Client: The target is Nucleotide modification associated domain-containing protein.

Target sequence: MSEGHPEFLRILKEMSDLHKKKSADYGVADDIFLNIRQSSDWGVEPWVGAMVRAGDKVVRLKAAASGSELKNEGVEDSLMDLAAYAMIALALYREGKSKNAAN

Starting binder sequence: GKTKEELIAEGLAIARRKLPKKDAEAFATVILEYYKTFGAELPDTPKGIGGVFLVQVTTMLDNAARGLYEDPEAMRESLLALKKDIEEFFRSQ

Consultant: Every structure and effect on binding discussed here is computed rather than measured.

Client: With the starting binder as the baseline, what does L54→G do?

Consultant: It is expected to hurt badly. The binder's L54, on helix 3, rests against target W42, and with glycine there is no reliable bound arrangement. Glycine probably both removes a hydrophobic contact and loosens the helix.

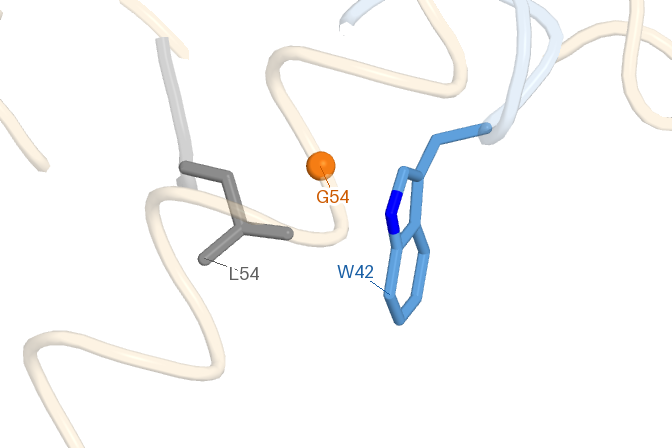
L54→G overlaid on the baseline pose near target W42, with the old side chain gray, the new residue orange and the target blue. Each close-up shows one of several predicted models, with close polar atoms joined by dashes; some don't hold up in repeat predictions, and the text doesn't count them.

Client: What about E33→Y/F90→V?

Consultant: This mutant is predicted to be strongly deleterious. E33 on helix 2 forms a salt bridge with target K62, while F90 on helix 4 grazes target W42. The mutant cannot be placed with confidence, and either substitution could be responsible.

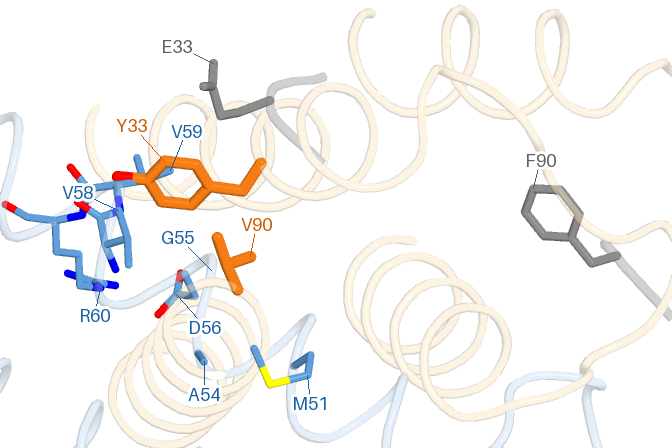
E33→Y/F90→V overlaid on the baseline pose, with target residues including G55, D56 and V59.

Client: And K47→N/T58→Q, both on helix 3?

Consultant: That is expected to be a weaker binder. K47 hydrogen-bonds to the target's D41 backbone and lies against its W42, and T58 hydrogen-bonds to target R53. With one side chain shortened and the other lengthened, the docking becomes uncertain.

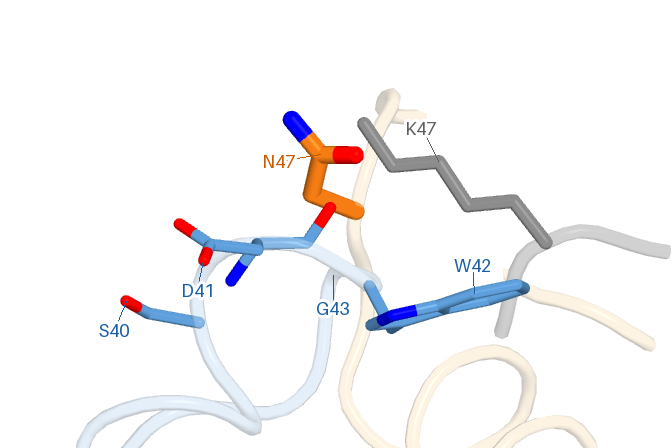
K47→N overlaid on the baseline pose beside target D41 and W42.

Client: How does Q56→S/R66→Y fare?

Consultant: It is expected to hurt. Helix 3 loses both Q56's hydrogen bond to target D56 and R66's salt bridge to target D81. Serine only brushes target V52, and tyrosine finds no lasting partner. A new contact between binder F38 and target M51 apparently cannot compensate.

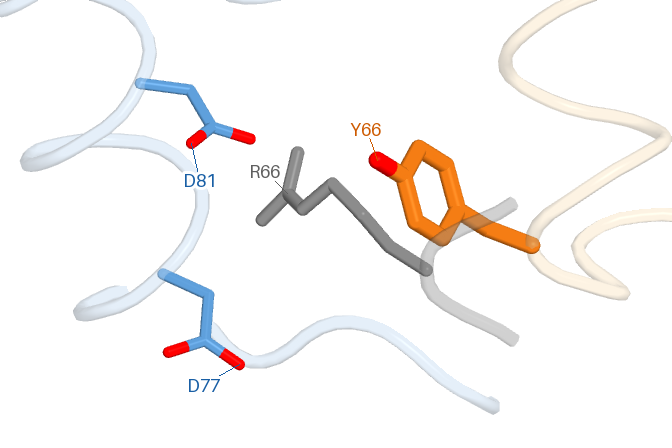
R66→Y with target D77 and D81.

Client: What happens with G48→M/T58→W?

Consultant: A much weaker binder is expected, with no dependable pose. G48 sits at the edge of target W42 and V44, and T58 bonds to target R53. Both replacements add considerable bulk to helix 3, so crowding is plausible.

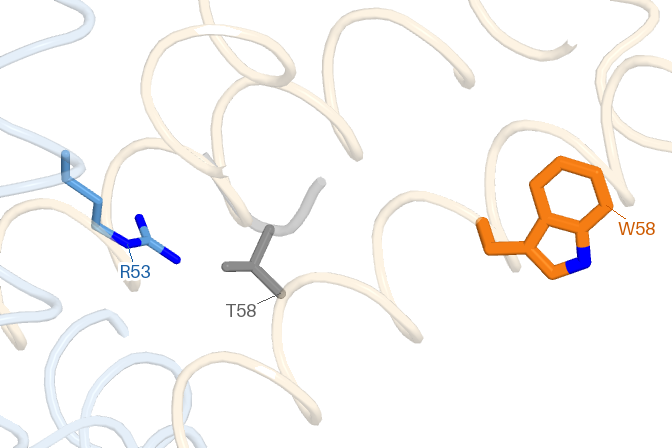
T58→W overlaid on the baseline pose beside target R53.

Client: And Y34→R/K47→R?

Consultant: The pair is predicted to be neutral. On helix 2, R34 still touches target V52, while its backbone hydrogen-bond partner changes from target V52 to M51. R47 keeps lysine's contacts, and binder F38 gains contact with target W47 and M51. Neutral mutants are not carried forward.

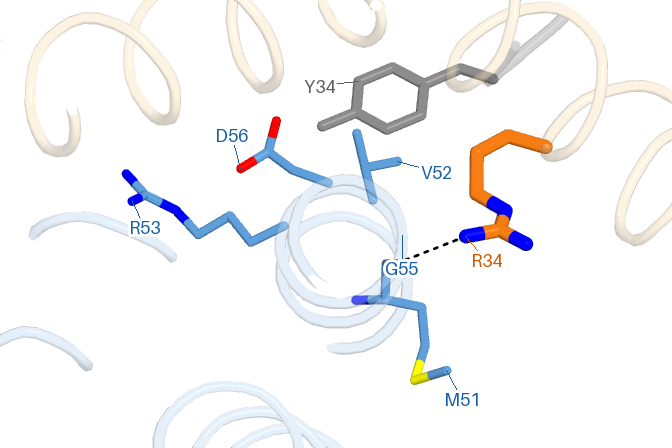
Y34→R with target residues including M51 and V52.

Client: What of L54→F/Q56→H?

Consultant: It is expected to make little difference. Phenylalanine keeps the contact with target W42 and reaches target Q38. Histidine lies against target D56 without glutamine's hydrogen bond, and binder V30 loses touch with that aspartate. Gains and losses may cancel.

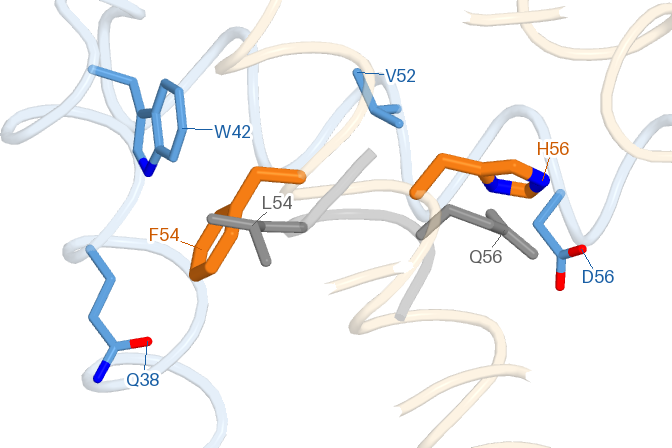
L54→F/Q56→H with target Q38, W42, V52 and D56.

Client: How about P43→V/D62→W?

Consultant: These are predicted to be highly deleterious together, leaving no trustworthy pose. P43, in a loop, skims target G43 and V44, and D62 on helix 3 skims target I32, R53 and Y85. Such light contacts explain little, though an altered loop or tryptophan's bulk could matter.

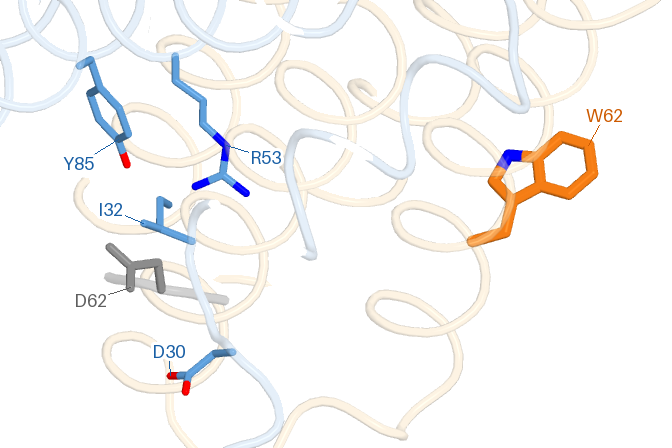
D62→W overlaid on the baseline pose near target D30, I32, R53 and Y85.

Client: And G50→V/G51→L?

Consultant: The predicted effect is neutral. These helix 3 glycines hardly reach the target, whereas V50 meets its W42 and L51 its S39, V44 and V52. The binder shifts, however, gaining a hydrogen bond from T37 to target K62 but losing the one from K47 to target D41.

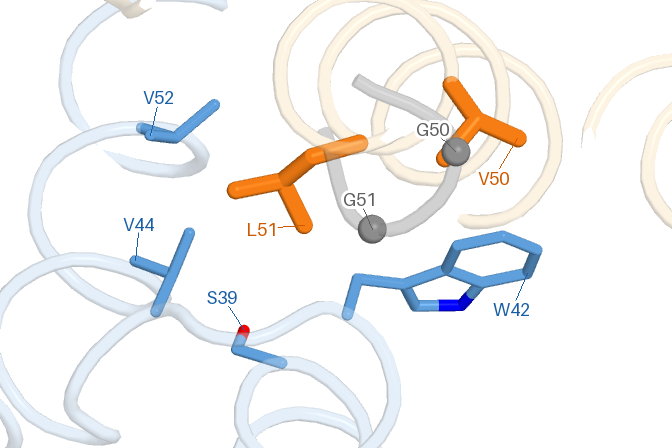
G50→V/G51→L with target S39, W42, V44 and V52.

Client: What does R66→L do?

Consultant: It is expected neither to help nor to hurt. Leucine makes no steady contact, giving up the salt bridge to target D81 but also removing a positive charge near target K57. Elsewhere, packing increases while hydrogen bonds are lost, so the effects may balance.

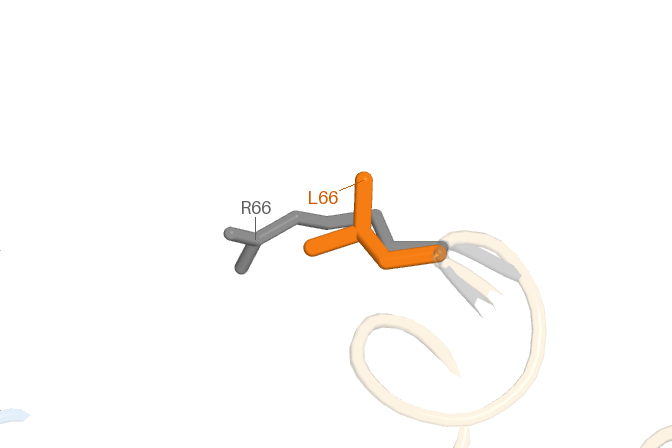
R66→L, with the baseline binder overlaid on the mutant's pose.

Client: And Q56→Y/T59→E?

Consultant: This mutant is predicted to be neutral. Tyrosine keeps the hydrogen bond to target D56. T59 on helix 3 lies against target R53 and D56, and glutamate adds salt bridges to target R53 and K57 and a hydrogen bond to target Y85. Repulsion from D56 and the loss of binder T58's bond to R53 may offset those gains.

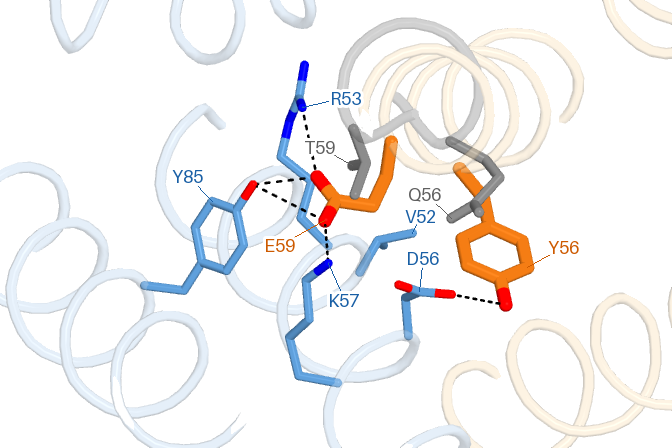
Q56→Y/T59→E with target V52, R53, D56, K57 and Y85.

Client: How does E41→I/L54→W compare?

Consultant: It is expected to be a far weaker binder, with no settled placement. E41 on helix 2 only grazes target V48, while L54 meets target W42. Tryptophan may be too large where phenylalanine is tolerated, but the pair does not isolate that effect.

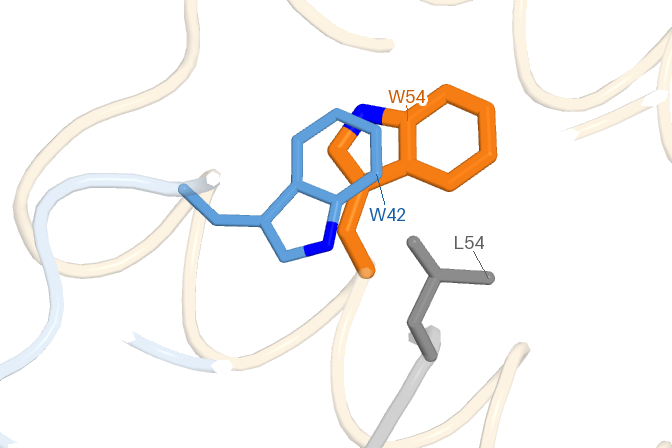
L54→W with target W42.

Client: What about Q56→I/E87→K?

Consultant: That combination is predicted to be deleterious, and its pose is uncertain. Isoleucine's side chain cannot hydrogen-bond to target D56 as glutamine's does, and lysine reverses the charge of a helix 4 residue lying against target W42. Either could contribute.

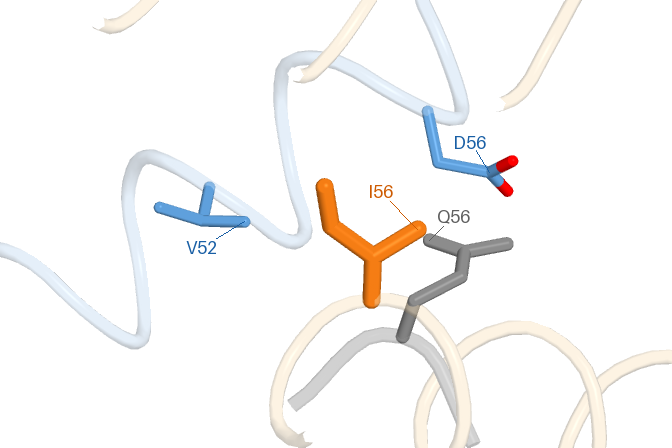
Q56→I with target V52 and D56.

Client: And E33→W alone?

Consultant: It is expected to hurt greatly. Tryptophan cannot form the salt bridge to target K62, and no convincing complex emerges. Together with the earlier tyrosine mutant, this suggests that the site suits an acid better than a large aromatic ring.

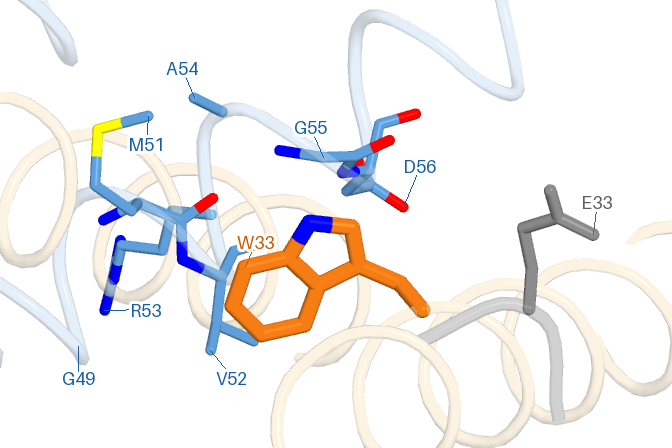
E33→W overlaid on the baseline pose, with target residues including V52, G55 and D56.

Client: What does T58→D do?

Consultant: It is predicted to be strongly beneficial and becomes the baseline. Threonine hydrogen-bonds to target R53, whereas aspartate only just reaches it, and binder L68 gains contact with target R60. These contacts do not explain so large a gain, although a negative charge near R53 may be favorable.

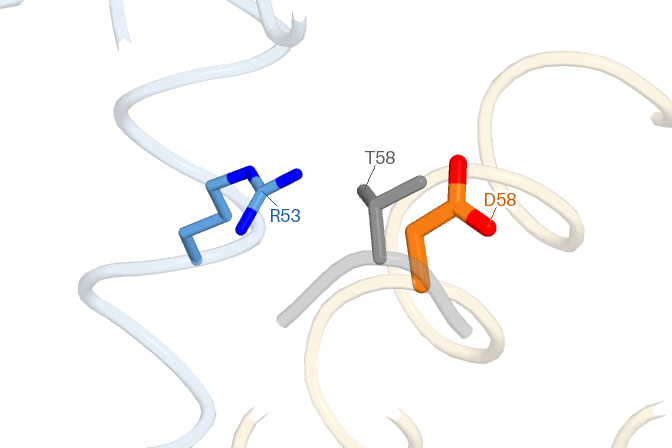
T58→D beside target R53.

Client: On that baseline, how does L68→I fare?

Consultant: No real change in binding is expected. This loop leucine touches target R60, N72 and E73, while isoleucine retains only E73, suggesting that the other contacts contribute little.

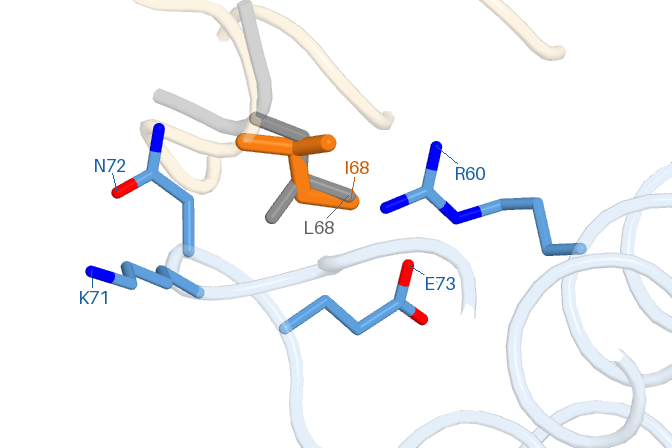
L68→I with target R60, K71, N72 and E73.

Client: And V55→I?

Consultant: This substitution is expected to hurt. V55 on helix 3 sits against target G49 and V52, and isoleucine additionally reaches target S39 and V44. The wider contact brings no benefit, perhaps because the extra carbon strains an already close fit.

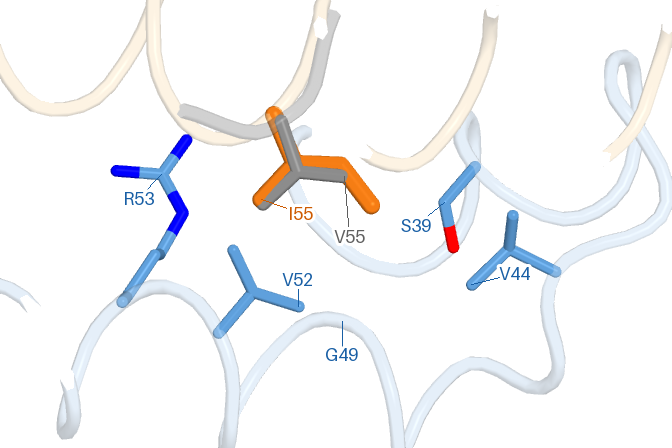
V55→I with target S39, V44, G49, V52 and R53.

Client: What about A26→H/T59→E?

Consultant: The pair is expected to help, and joins T58→D in the baseline. A26 on helix 2 has no steady partner, but histidine hydrogen-bonds to target D56 and lies against target V59 and R60. E59 again adds salt bridges to target R53 and K57 and a hydrogen bond to target Y85, while binder L68 loses R60. Since T59→E also appears in a neutral mutant, it cannot take the credit alone.

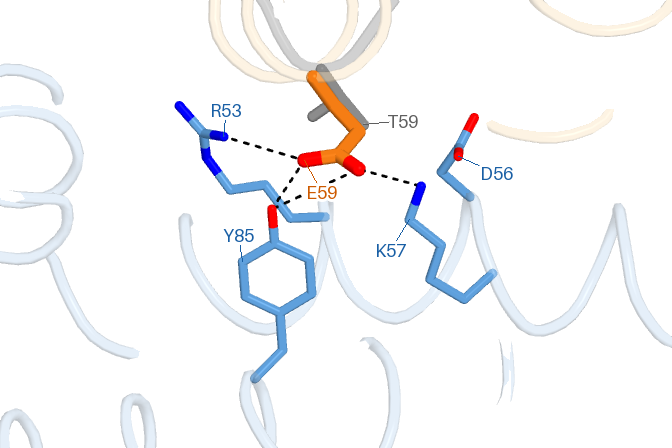
T59→E with target R53, D56, K57 and Y85.

Client: And Y34→F/G48→A?

Consultant: This mutant is expected to be a stronger binder, and both substitutions are kept. In the baseline, Y34 hydrogen-bonds to the target's V48 backbone and touches its M51 and V52. Phenylalanine loses that bond and rests on target V48 and V52, while binder F38 gains target W47. A48, like glycine, only skims the target around W42 and V44. Better hydrophobic packing or a steadier helix 3 could explain the gain.

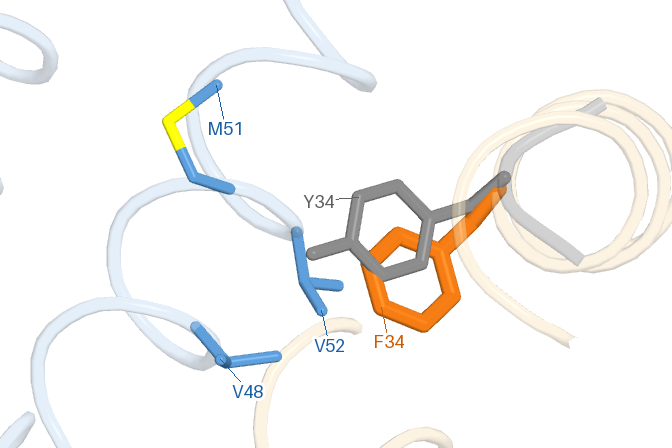
Y34→F with target V48, M51 and V52.

Client: Which design is best overall?

Consultant: The one carrying A26→H/Y34→F/G48→A/T58→D/T59→E. It has a confidently modelled interface and is expected to be a much stronger binder than the start.

Its sequence is: GKTKEELIAEGLAIARRKLPKKDAEHFATVILEFYKTFGAELPDTPKAIGGVFLVQVDEMLDNAARGLYEDPEAMRESLLALKKDIEEFFRSQ

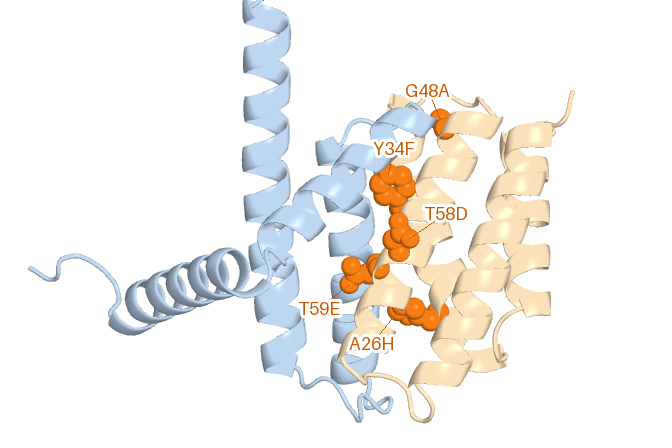
The final complex, with the target pale blue, the binder pale orange and the substituted side chains as orange spheres.

Client: What does this target want from a binder?

Consultant: The predictions favor acidic side chains on helix 3 near target R53 and K57. Binder D58 has the clearest individual support, while E59 bridges both target residues and D62 pairs with R53. Target D56 takes hydrogen bonds from binder H26, Q56 and N63, so side chains able to donate them suit that spot.

They also favor hydrophobic side chains of fitting size: binder F34 and F38 against target W47, V48, M51 and V52, a compact V55 against target G49 and V52, and L54 against target W42, flanked by binder K47, E87 and R91.

On the binder, they argue against glycine at 54, isoleucine at 55 and tryptophan in place of E33. Tryptophan at 54, 58 or 62 and serine or isoleucine at 56 also look unfavorable, though that evidence comes only from paired substitutions.